# Shaping a helical minibinder against a DUF2442 domain

The only cysteine of the target, a bacterial DUF2442 domain-containing protein, lay in a loop rich in hydrophobic residues, with acidic side chains close by. An 87-residue minibinder was modelled against this site. All structures and binding outcomes described here came from computation, not measurement.

Target sequence: MTNKVISITAAEDLGDLRLRLTFSDGVIQEVNFRSFLQHSNHPEIRAFIDAKKFATFALKDGDLMWGDFELCFPIMDLYQNNINHSPVLSVAA

Starting binder sequence: QRADFLLQSYLSVKDKVEKIIANASPEAAEKAQEIFEATFQEFLENFLAELDASSLSSYDDYFLRNREIYKLKSKILETIRELIAKQ

The binder's third helix ran across the target's F69–P74 loop, from target F36 and H42 at one end to target K60, D61 and D63 at the other. Its first helix added peripheral contacts. Each round applied substitutions to the incumbent, the best design up to that point, and was compared with it.

## Along the third helix

Round 1 combined D60T, K71I and S74Y, and predicted affinity was essentially unchanged. Binder T60 still touched target H42 but lacked the aspartate's hydrogen bonds to S40, N41 and H42. Binder I71 lay against target F69, as the lysine had. Binder Y74 reached further than serine, contacting target D61 and M65 and hydrogen-bonding to D63 and the K60 backbone. Gains and losses may have cancelled, and the starting design stayed.

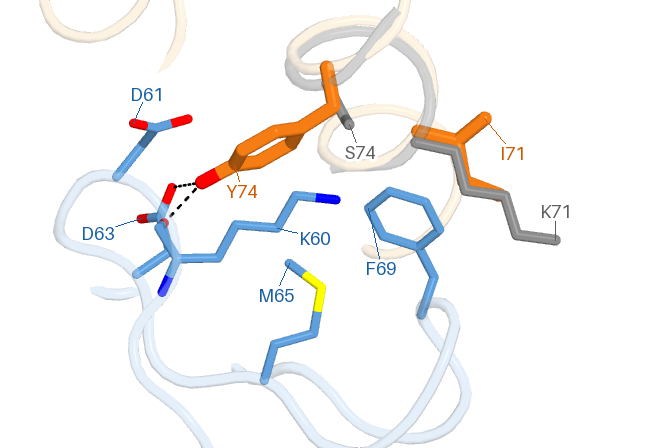
S74Y and K71I near target K60, D61, D63, M65 and F69, with old side chains in gray, new ones in orange and target residues in blue. Each close-up shows one of several predicted models, with close polar atoms joined by dashes; the description keeps to bonds found in a majority of the models.

D61H, in round 2, performed on a par with the incumbent in silico and was dropped. The binder's aspartate had only grazed target H42, and histidine made no lasting contact, so little seemed to be at stake.

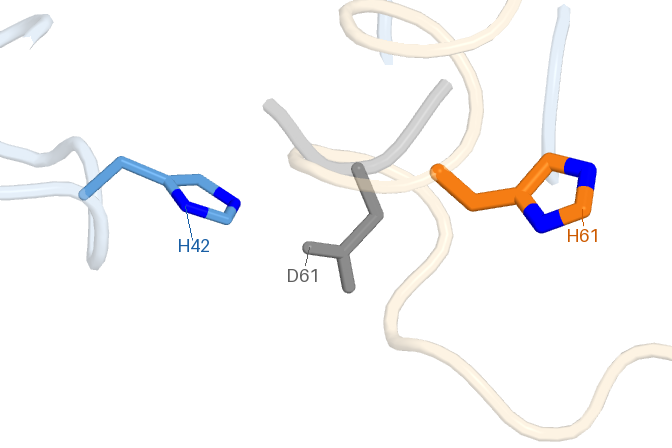
D61H beside target H42.

In round 3, L64A also left predicted affinity about the same and was not kept. Alanine gave up the leucine's contacts with target H42 and I45, which suggested that this packing was dispensable.

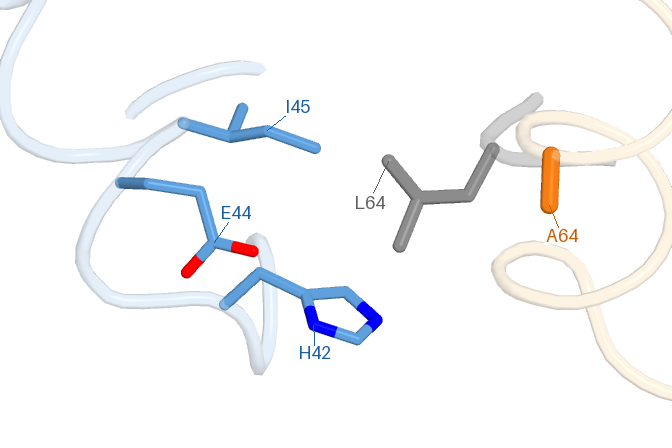
L64A near target H42, E44 and I45.

With Y70K, in round 4, the binder was predicted to bind more tightly, and this variant became the incumbent. Tyrosine had rested on target D63, F69, C72 and P74 and hydrogen-bonded to the backbone of F73 and I75. Lysine lost those bonds and the P74 contact, but retained the other packing and formed a salt bridge with D63. A long aliphatic stem with a positive tip probably suited this meeting of hydrophobic and acidic surfaces.

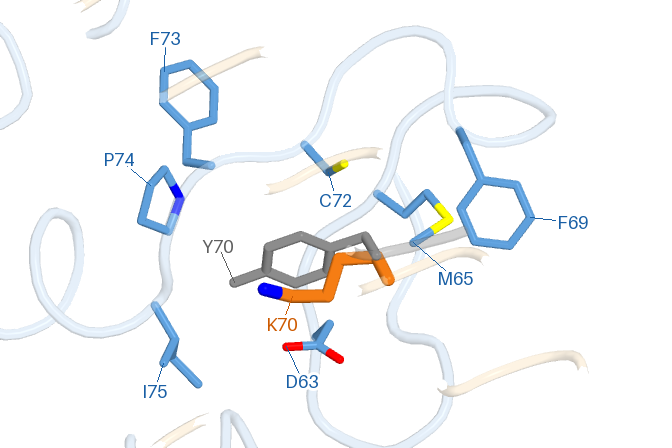
Y70K among target D63, F69, C72, F73, P74 and I75.

## The cysteine loop and the acidic patch

Round 5 introduced R67Q, L77I and R81V, which underperformed in silico and were discarded. Binder Q67 still contacted target C72 but exchanged packing on F69 for a hydrogen bond to its backbone. Binder I77 preserved the leucine's contact with target D61, whereas V81 abolished the salt bridge to it. Binder S74 also lost its hydrogen bond to target K60. The missing charge pair was a plausible cause, though it was not isolated.

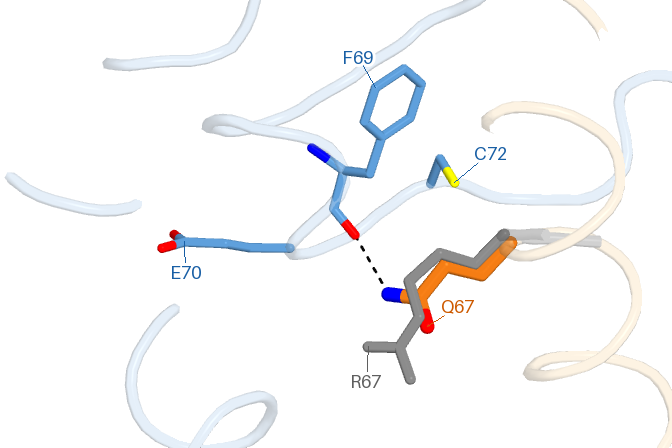
R67Q against target F69, E70 and C72.

F63L alone, in round 6, made no appreciable difference to predicted affinity, and the incumbent stood. Leucine kept the phenylalanine's contacts with target F36 and F73 and traded L71 and C72 for P74. This hydrophobic patch apparently did not require an aromatic ring.

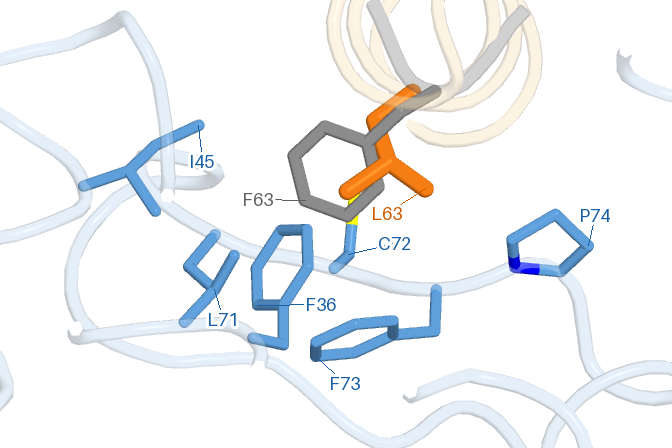
F63L among target F36, I45, L71, C72, F73 and P74.

Predicted affinity was lower in round 7, with K73R and R81Q, and neither was retained. Binder R73 maintained the salt bridge to target D63 but lost the lysine's packing and backbone hydrogen bond at target D61. Binder Q81 could not replace the arginine's salt bridge to that aspartate, and binder L77 and S74 lost contacts too. As in round 5, removal of R81 accompanied a decline, consistent with a need for positive charge there.

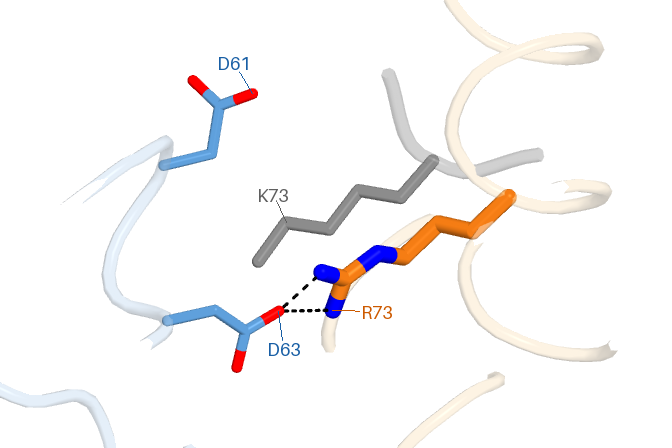
K73R beside target D61 and D63.

The round 8 variant, carrying F63K, R67I and L77F, was predicted to bind far more weakly and was rejected. No reliable binding arrangement emerged, so its contacts could not be assessed. Previously, binder F63 had lain among target F36, L71, C72 and F73, binder R67 against F69 and C72, and binder L77 against D61. Placing a charged lysine in the hydrophobic patch may have been costly, but the other substitutions could have contributed.

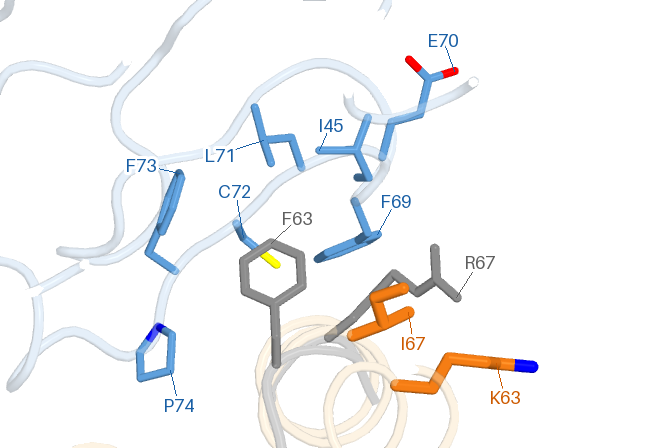
F63K and R67I, overlaid on the earlier design's pose, near target I45 and the F69–P74 loop.

## The H42 edge and the first helix

Round 9 brought together Q1S, D60E and F63L, which matched the incumbent in silico and were set aside. Binder position 1 remained marginal to the interface. Binder D60 had only brushed target N41 and H42 in the incumbent, while the longer glutamate lay against F36, H42 and I45. Binder L63 sat as in round 6, and binder R67 gained a salt bridge to target E44. These added contacts brought no evident net benefit.

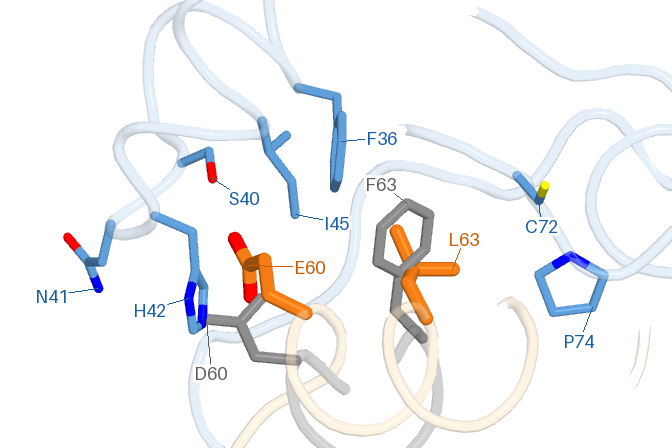
F63L and D60E near target F36, S40, N41, H42, I45, C72 and P74.

D15F, K16F and D60E, in round 10, outperformed the incumbent in silico and were all carried forward. On the first helix, F15 replaced an aspartate against target V5, a better chemical match for valine. Binder F16 kept the lysine's contact with target D61 and extended to G62. Binder E60 now hydrogen-bonded to target N41 and rested on N41 and H42. Since D60E had been part of a neutral combination in round 9, the phenylalanines were plausible contributors, but no substitution was tested alone.

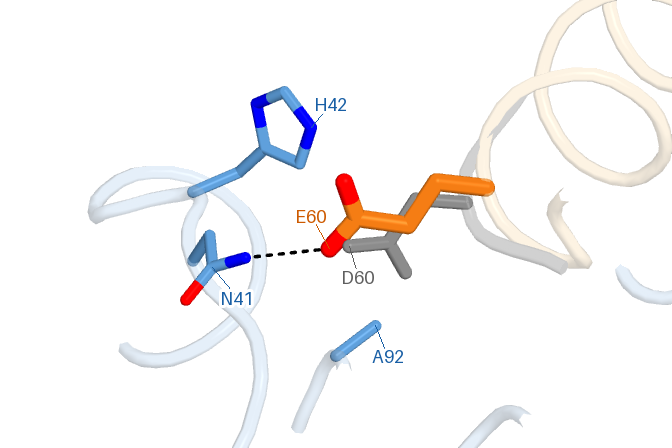
D60E beside target N41, H42 and A92.

Round 11 paired Q8D with F63H, and predicted affinity held roughly level, so neither was adopted. Binder position 8 hardly engaged the target with either residue. Binder H63 retained target F36 and F73 but gave up I45, L71, C72 and P74. The patch thus seemed to tolerate a smaller, more polar ring, which would probably be mostly uncharged.

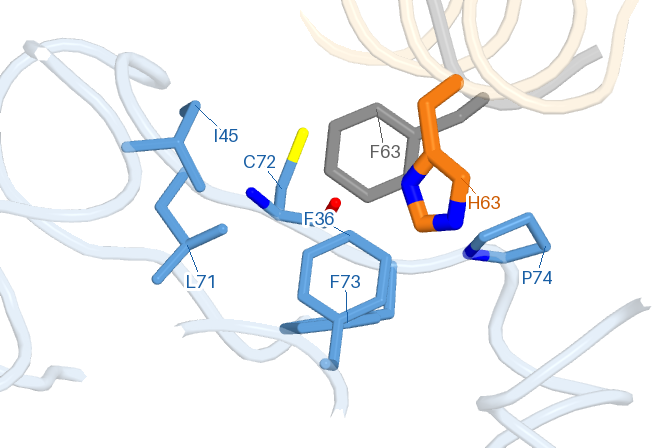
F63H among target F36, I45, L71, C72, F73 and P74.

Predicted affinity was higher with Q8R, L11A and Y62E in round 12, yielding a new incumbent. Binder R8 settled against target M76, where the glutamine had only skimmed K4, V5 and I6. Binder A11 lost the leucine's contact with target N3, and binder E62 lost the tyrosine's contact with target P74. The arginine's reach may have helped, but the contacts, mostly losses, did not clearly explain the gain.

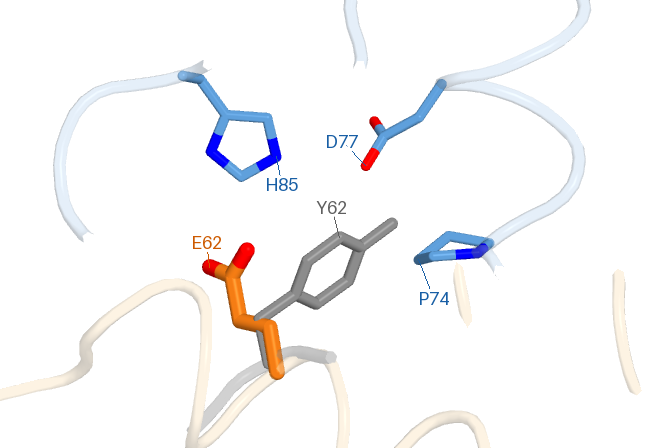
Y62E near target P74, D77 and H85.

## The central loop and the binder's periphery

Round 13 applied F63L to this incumbent, and the variant was predicted to bind about as tightly. Leucine contacted target F36, F73 and P74, in place of the phenylalanine's F36, I45, L71 and C72, and binder E60 gained a hydrogen bond to target S40. The two hydrophobic residues again appeared interchangeable, and phenylalanine remained.

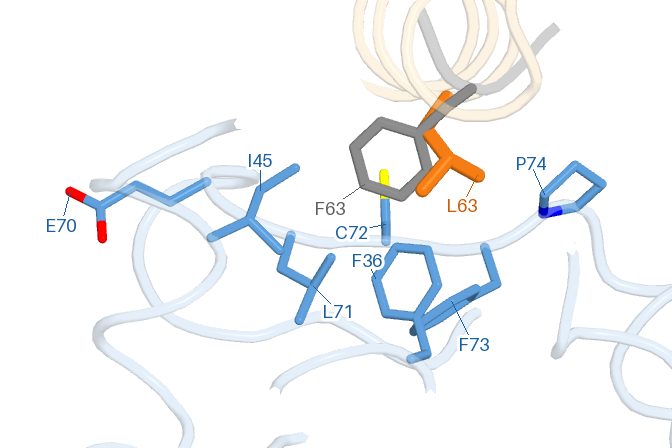
F63L against target F36, I45 and the E70–P74 stretch.

Q87N, in round 14, had no evident effect on predicted affinity and was not retained. Neither amide engaged the target from the binder's C-terminus.

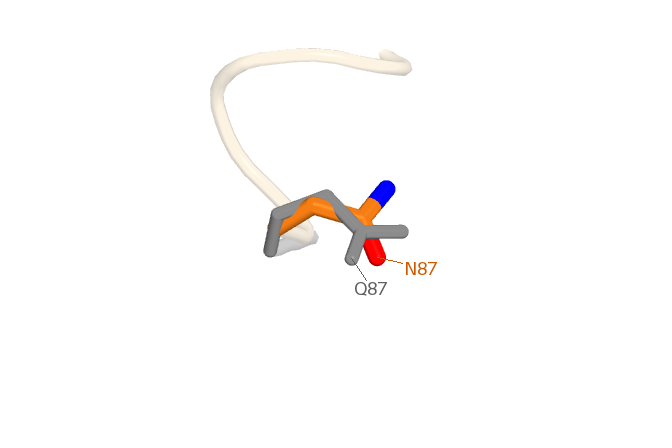
Q87N, with no target residue near enough to be drawn.

The S57Q and N66D variant of round 15 underperformed in silico and was discarded. Binder position 57, in a loop, stayed clear of the target. Binder D66 still touched target P74 but lost the asparagine's hydrogen bonds to the backbone of C72 and F73, and binder K70 lost its salt bridge to target D63. Aspartate lacks the amide's hydrogen-bond donor and adds negative charge near an acidic surface, making N66D the likelier cause.

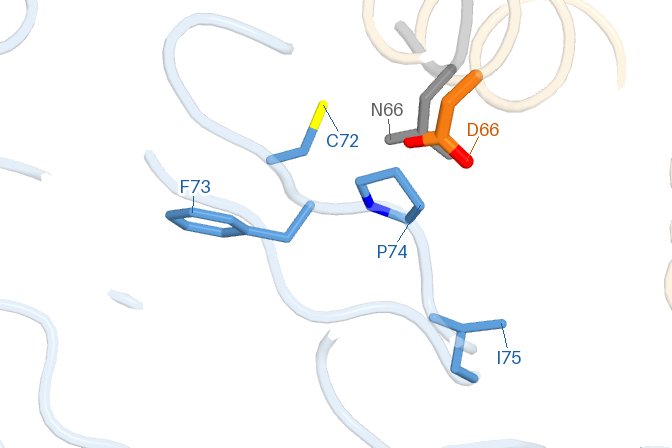
N66D beside target C72, F73, P74 and I75.

Round 16 combined F63L with I80V, and the variant was predicted to bind more tightly, replacing the incumbent. Binder L63 again met target F36, F73 and P74. Elsewhere, binder F5 gained contact with target P74, while binder N66 lost that contact and its bond to the C72 backbone. F63L alone had been neutral on the same incumbent, pointing to I80V, either by itself or together with leucine. Neither residue at position 80 steadily touched the target, so any effect was presumably indirect.

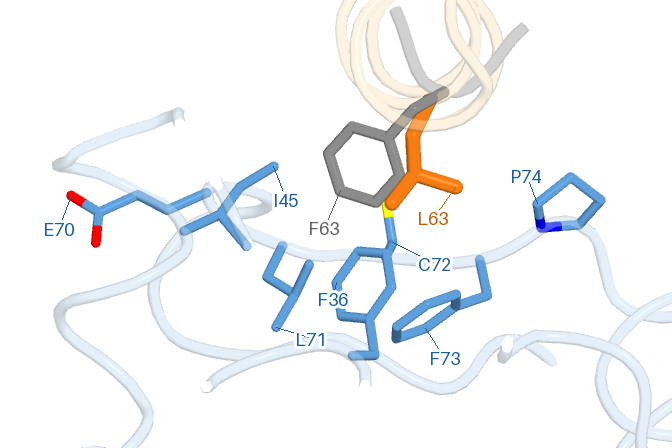
F63L near target F36, I45, L71, C72, F73 and P74.

## The assembled interface

The round 16 design was the best overall, carrying Q8R, L11A, D15F, K16F, D60E, Y62E, F63L, Y70K and I80V. Its interface was modelled with confidence, and its predicted affinity was far higher than that of the starting design.

Final binder sequence: QRADFLLRSYASVKFFVEKIIANASPEAAEKAQEIFEATFQEFLENFLAELDASSLSSYEDELLRNREIKKLKSKILETVRELIAKQ

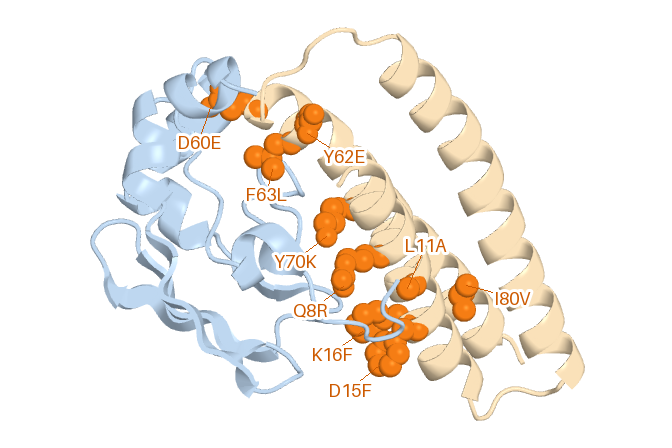
The final complex, with the target in pale blue, the binder in pale orange and side chains that differ from the start as orange spheres.

The predictions favored positive charge facing target D61 and D63, supplied by binder K70, K73 and R81. Only Y70K was shown to help on its own, but both variants lacking R81 fared worse. Against target F36 and F73, binder position 63 accepted phenylalanine, leucine or histidine. Binder Y59, never varied, covered the adjoining surface and hydrogen-bonded to target D77.

At the edges, the favored design placed binder E60 by target S40–H42, R67 by target E44, phenylalanines at 15 and 16 by target V5 and D61, and R8 on target M76. The individual value of these contacts remained unresolved, and binder positions 61, 64 and 87 tolerated the changes tried.

On the evidence of combined substitutions, the predictions argued against removing the charge at binder position 81, placing aspartate at 66 or burying lysine at 63. They favored matching the charge and polarity of each target patch over simply adding contacts.